# Designing a helical minibinder for a PadR family regulator

The target is a PadR family transcriptional regulator from Actinophytocola sp., possibly one domain of the full protein.

Target sequence: MQEEKPLRITRAVVLVAQALLDKADERQWGYDVAQRAGVSSNALYQVLGRFYERGYLADGWEDVDPAEKRPPRRYYTITPDGLARLGAILAHARQDRRFAGLNLNPGLAQ

The starting binder has 80 residues in two helices: NEELEIEEEILEEEKEILAELAMNVDMLAAIIERLIDSGGGDDADLQFLRALIYYYRDQFRRYRKEYRKRKKEFEKKKKQ

This is the structural model for those sequences.
Amino acid sequence: MQEEKPLRITRAVVLVAQALLDKADERQWGYDVAQRAGVSSNALYQVLGRFYERGYLADGWEDVDPAEKRPPRRYYTITPDGLARLGAILAHARQDRRFAGLNLNPGLAQ
Amino acid sequence: NEELEIEEEILEEEKEILAELAMNVDMLAAIIERLIDSGGGDDADLQFLRALIYYYRDQFRRYRKEYRKRKKEFEKKKKQ
Repeated sequence: MQEEKPLRITRAVVLVAQALLDKADERQWGYDVAQRAGVSSNALYQVLGRFYERGYLADGWEDVDPAEKRPPRRYYTITPDGLARLGAILAHARQDRRFAGLNLNPGLAQ
Repeated sequence: NEELEIEEEILEEEKEILAELAMNVDMLAAIIERLIDSGGGDDADLQFLRALIYYYRDQFRRYRKEYRKRKKEFEKKKKQ
């Protein structure tokens, strides 16, 4: 049942949601998301786990040519439901004084 | 009731462990990529490290699958 406890909206949740939405149409890597969000790796992966459990994110692994030395990297994508839900988190946070000190992106015109 | 609360706390701990495993798998991949970018490691070492990534990926997938099964069974108990 998706009617569990409401997602607690913390600073880390808001910052990660923003970072994910900045590249909403792309596969994203955990390391890059943490850097853009400005949160610790531990905080990032706990937030990503919560988003994944709620269906906001899917994950996968790169297909890497066996001849290449580089390892396959794990990636995340935003689901259609996640796009709406993460957008709502940011819209609310922009109007919430608790998050006024954050440098949140203004809403997109397009 | 008390048994359900204890079971719920165990599931929360397993979820936190799962997040830590995901972080460690991604960190290992980043370390290997930095080693490659710096010109370190011979081909045999890199093949071994790649095999480790596949091994830990499989372990993460197994743990996540078992966690989801246990979570589903727990939610059924709560409804009864």

The site spans a helical face (target Y45, Q46, Y52, E53), strands (target D59, W61, R74) and a basic, proline-containing loop (target K69 to R73). Every structure and outcome here is computed, not measured in a laboratory. Each candidate makes changes to the binder and is compared with the running best.

## The strands and the neighboring prolines

What does V25->I + F60->S + R64->V do to the starting design?

Prediction: It is computed to be strongly unfavorable, with no reliable pose. Originally, binder V25 rests on target W61, binder F60 on target R74, and binder R64 lies against target Y52 while pairing with target D59. Losing a ring and a salt bridge together may explain the result.

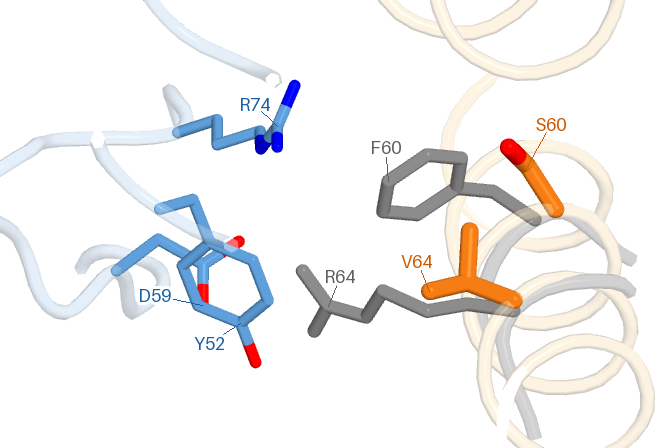
R64->V and F60->S overlaid on the earlier pose near target Y52, D59 and R74, with old side chains gray, new ones orange and target residues blue. In every panel, a dashed line is a polar contact in that particular model; the discussion ignores those that don't recur across predictions.

How does I53->Y, in the second helix, fare?

Prediction: The candidate is a better predicted binder and becomes the running best. The isoleucine touches only target P72. Tyrosine covers target P71 and P72 and hydrogen-bonds to target W61 and the P72 backbone. Aromatic rings stack well on proline, and these gains apparently outweigh a lost hydrogen bond from binder R50 to the target E68 backbone.

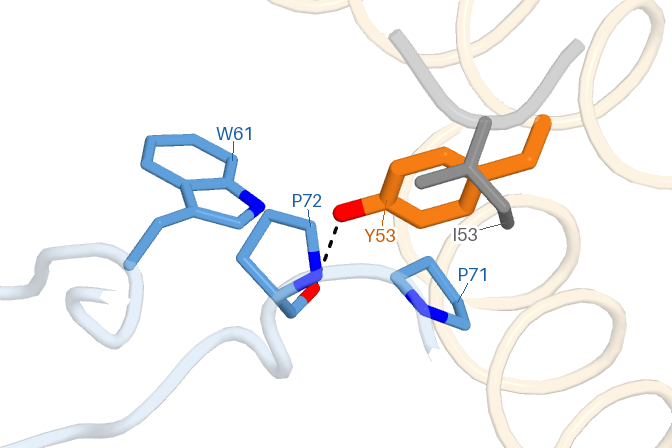
I53->Y beside target W61, P71 and P72.

What follows from Y53->L + R64->Y?

Prediction: This is a far poorer predicted binder, without a dependable pose. Leucine cannot make the hydrogen bonds of binder Y53, and tyrosine at 64 cannot form a salt bridge with target D59. Either loss could be responsible.

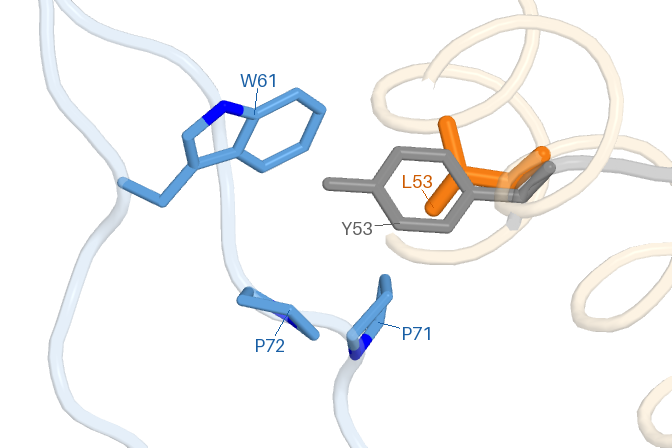
Y53->L near target W61, P71 and P72.

How does E8->Y + V25->L compare?

Prediction: It is computed to be neutral and is not kept. Two glancing contacts become firmer, binder Y8 against target K5 and binder L25 against target W61, yet the added packing brings no evident benefit.

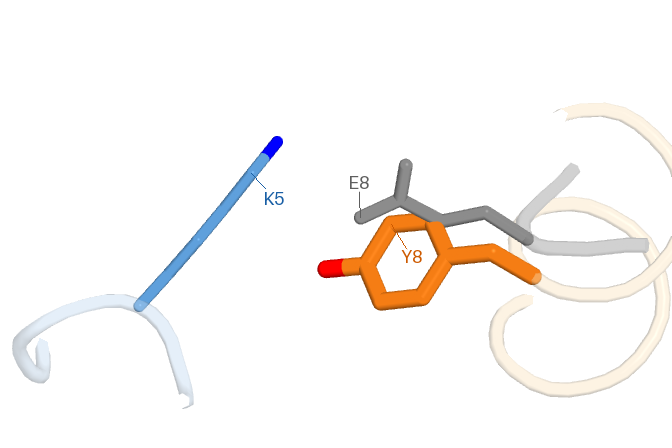
E8->Y beside target K5.

What is the effect of E8->R + F60->R + K78->E?

Prediction: The set is computed to be strongly unfavorable, and no trustworthy pose emerges. Binder E8 only grazes target K5 and binder K78 has no steady contact, whereas binder F60 lies against target W61 and R74. Replacing that ring with a positive charge beside an arginine is the likeliest cause.

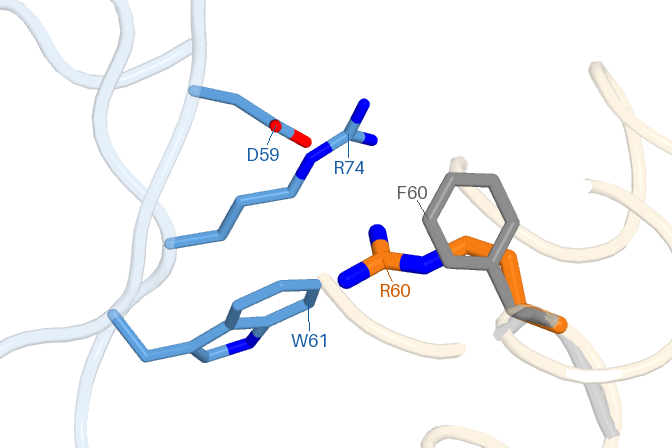
F60->R overlaid on the earlier pose near target D59, W61 and R74.

## The helical face and nearby aromatic rings

What happens with K15->L + Y67->W, one change in each helix?

Prediction: The pair is computed to be favorable and is carried forward. Binder K15 pairs with target E53 but sits close to the positive target R50. Leucine instead packs against that arginine, plausibly relieving repulsion. Tryptophan at 67 keeps the tyrosine's packing on target E53 without its hydrogen bond. Binder E16 also gains contact with target Q46, and binder A29 with target P71.

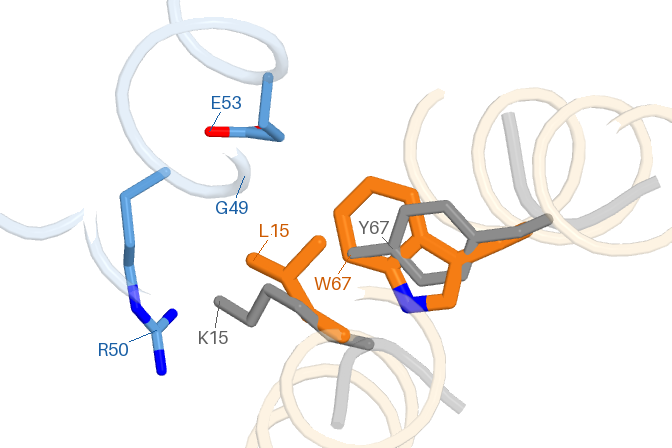
K15->L and Y67->W beside target G49, R50 and E53.

How does A29->N + A30->V + G41->Y turn out?

Prediction: A better predicted binder results, and it becomes the running best. Binder N29 trades alanine's contact with target P71 for packing on target W29 and a hydrogen bond to the target P72 backbone. Binder V30 reaches target W29 and Y31, which alanine does not, while binder Y41 makes no steady contact. Nearby, binder E33 pairs with target R73 and binder R34 hydrogen-bonds to target Y31. This wider footprint probably offsets lost packing on target Y45 and R74.

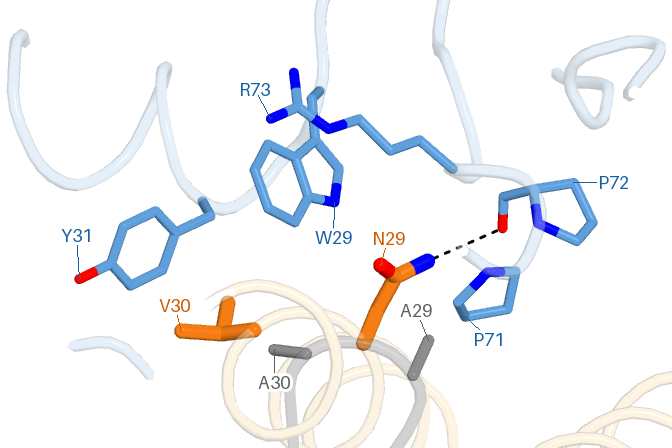
A29->N and A30->V among target W29, Y31, P71, P72 and R73.

What does the charge reversal R68->E do?

Prediction: Computed binding is essentially unchanged, so the running best stays. Both side chains hydrogen-bond to target Y52, whose hydroxyl can donate or accept, so charge seems unimportant here.

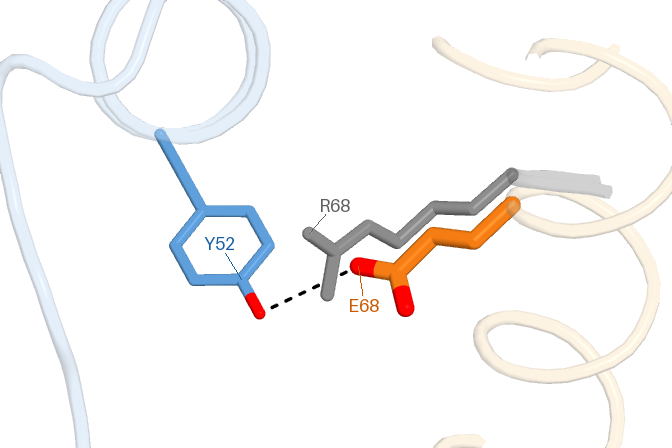
R68->E beside target Y52.

What comes of E8->L + R57->E + E75->K?

Prediction: The candidate is a poorer predicted binder. Positions 8 and 75 make little or no contact before or after. Binder E57 still touches target W61, but binder Y54 loses target P72. Arginine may suit the tryptophan ring better than glutamate does, though the contacts leave the cause unclear.

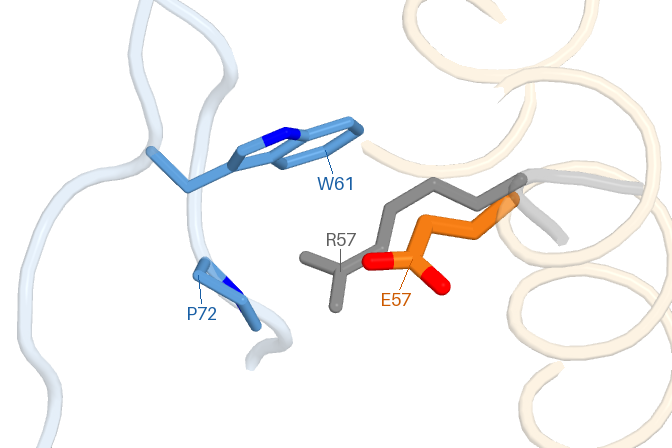
R57->E near target W61 and P72.

## The basic loop

How does N29->A + Y53->H fare?

Prediction: It is computed to be unfavorable. Binder A29 touches target P71 but gives up target W29, and the smaller histidine only brushes the two prolines. Both hydrogen bonds to the target P72 backbone disappear, which new packing by binder A22 and D26 apparently cannot make up for.

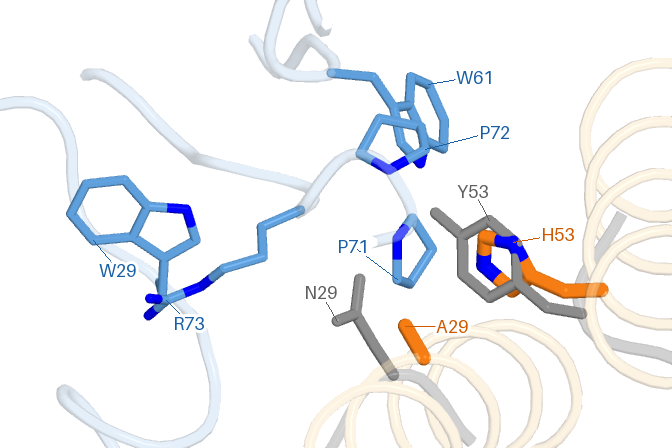
N29->A and Y53->H near target W29, W61, P71, P72 and R73.

What about I36->L + R50->M?

Prediction: The pair is computed to be neutral and is set aside. Leucine packs on target K69 and R70 as isoleucine does. Binder M50 exchanges a hydrogen bond to the target K69 backbone for packing on target P71, seemingly an even trade.

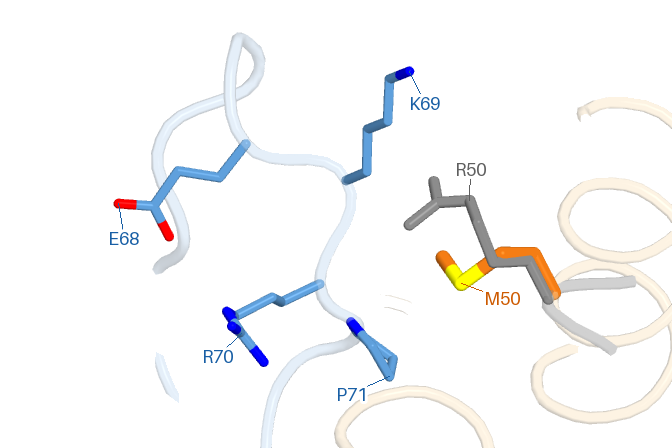
R50->M beside target E68, K69, R70 and P71.

How does I36->K + D37->E + R57->Q compare?

Prediction: This candidate is a much poorer predicted binder. Binder K36 brings positive charge toward target K69 and R70 and hardly touches them, while binder E37 loses the aspartate's salt bridge to target R70. Binder Q57 stays on target W61, but packing on target W29 and the salt bridge to target R73 vanish. A worse charge match with the loop is a plausible cause.

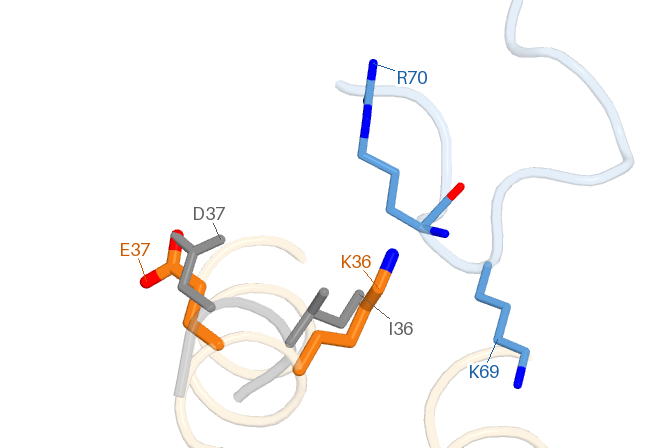
I36->K and D37->E beside target K69 and R70.

What does E12->D + V25->I + I36->L + R68->E do?

Prediction: The combination is computed to be favorable, and all four changes are carried forward. Binder D12 forms salt bridges with target K5 and R50, and binder I25 packs on target W61; neither predecessor has a steady contact in the previous running best. Binder L36 and E68 preserve existing contacts, while binder N29 shifts from target W29 to R73. Since I36->L and R68->E appear in earlier neutral candidates, the gain may come from positions 12 and 25, though neither is isolated.

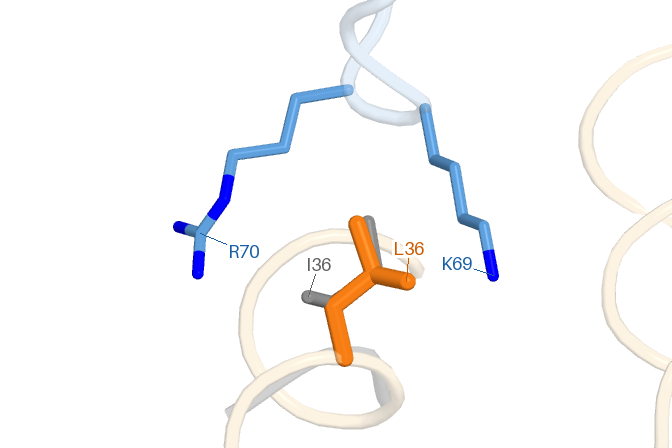
I36->L beside target K69 and R70.

What is the outcome of N29->K + V30->A?

Prediction: The pair is computed to be strongly unfavorable, leaving no credible pose. In the running best, binder N29 hydrogen-bonds to the backbone of target P71 and P72 and lies against target R73, which could repel a lysine. Alanine at 30 probably also gives up valine's packing on target W29 and Y31.

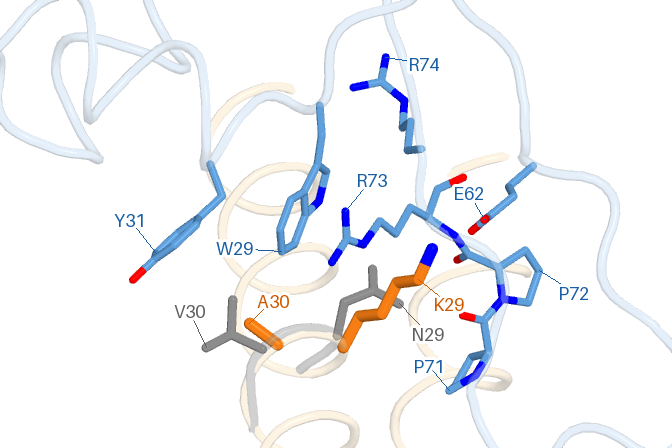
N29->K and V30->A overlaid on the earlier pose near target W29, Y31, P71, P72 and R73.

How does N29->A + Y53->F turn out?

Prediction: It is a far poorer predicted binder, with no reliable placement. Phenylalanine keeps the ring, but neither new side chain can hydrogen-bond to the target's proline backbone, which suggests those bonds matter. The starting design docks without them, however, so they do not fully explain the drop.

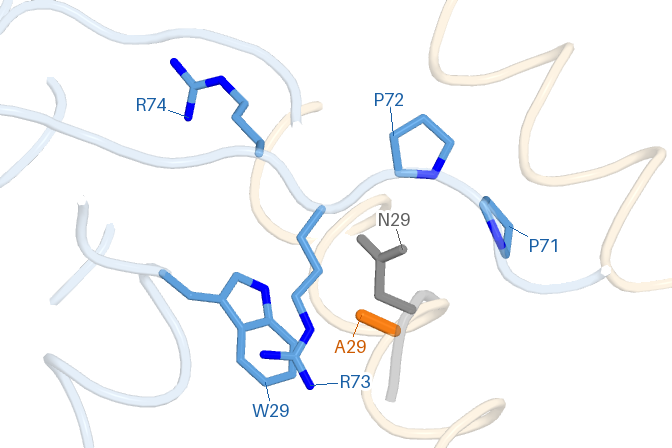
N29->A overlaid on the earlier pose near target W29, P71, P72, R73 and R74.

## The edges of the interface

What does K71->R do, late in the second helix?

Prediction: Computed binding stays about level, and the change is not kept. Arginine retains lysine's packing and salt bridge with target E53 and adds a hydrogen bond to its backbone. Either positive side chain appears sufficient.

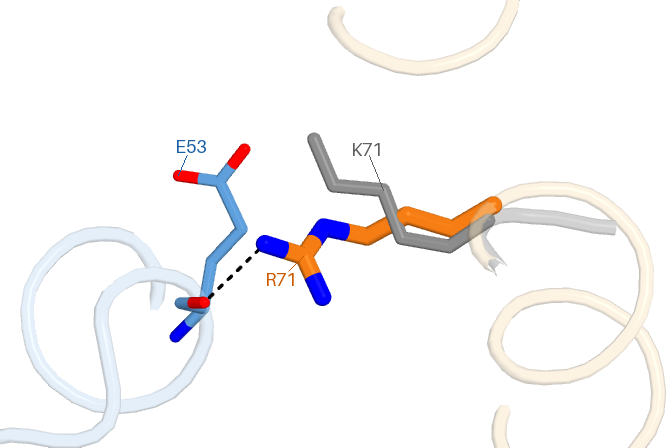
K71->R beside target E53.

How does L46->Q fare?

Prediction: The change is computed to be unfavorable. Glutamine still touches target K69, but binder Y41 loses a hydrogen bond it has by now formed to that lysine, and binder M27 leaves target Y31. New contacts with target W29 and Y45 do not compensate. Leucine probably suits the lysine's hydrocarbon stem better.

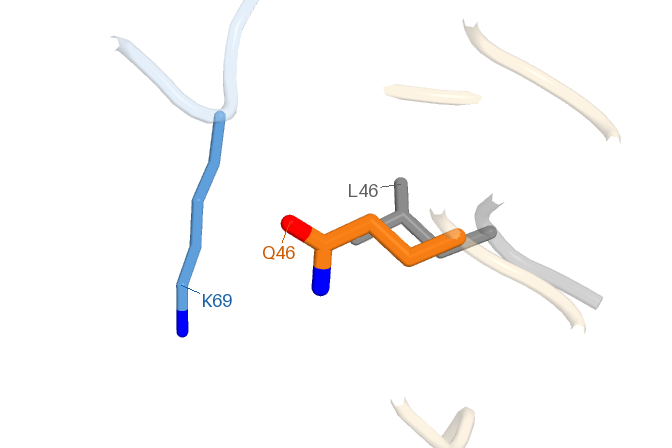
L46->Q beside target K69.

What is the effect of E8->D + E20->D + E68->Y?

Prediction: The set is computed to be neutral, so the running best stands. Binder D8 and D20 only skim the target, like the glutamates they replace. Binder Y68 swaps a hydrogen bond to target Y52 for packing on target Y52 and E53, again suggesting a tolerant position.

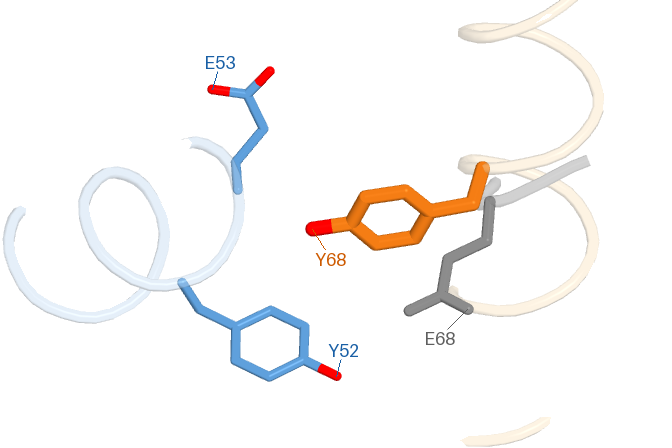
E68->Y beside target Y52 and E53.

## What the target wants from a binder

The overall best is a far better predicted binder than the start, with a confidently modelled interface. It carries E12->D + K15->L + V25->I + A29->N + A30->V + I36->L + G41->Y + I53->Y + Y67->W + R68->E.

Final sequence: NEELEIEEEILDEELEILAELAMNIDMLNVIIERLLDSGGYDDADLQFLRALYYYYRDQFRRYRKEWEKRKKEFEKKKKQ

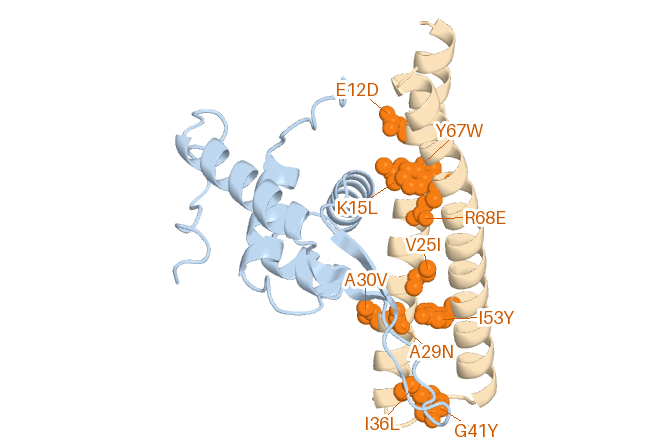
The final complex, with the target pale blue, the binder pale orange and side chains that differ from the start as orange spheres.

Most clearly, the predictions favor tyrosine at binder position 53, covering the target's prolines and hydrogen-bonding to the backbone, and leucine rather than glutamine at 46, against target K69.

The remaining evidence comes from combined changes. At the basic loop, it favors binder N29 for backbone hydrogen bonds and leucine or isoleucine at 36, with binder V30 against target W29 and Y31. At the strands, it favors binder I25, R57 and F60 around target W61, and binder R64 for target D59. On the helical face, it favors binder D12 and L15 near target R50, and binder W67 against target E53. Binder position 68 tolerates varied side chains, and 71 accepts lysine or arginine.

The predictions argue against positive charges at binder positions 29, 36 and 60, which face the target's lysine and arginines, and against stripping the hydrogen-bonding groups from 29 and 53 together.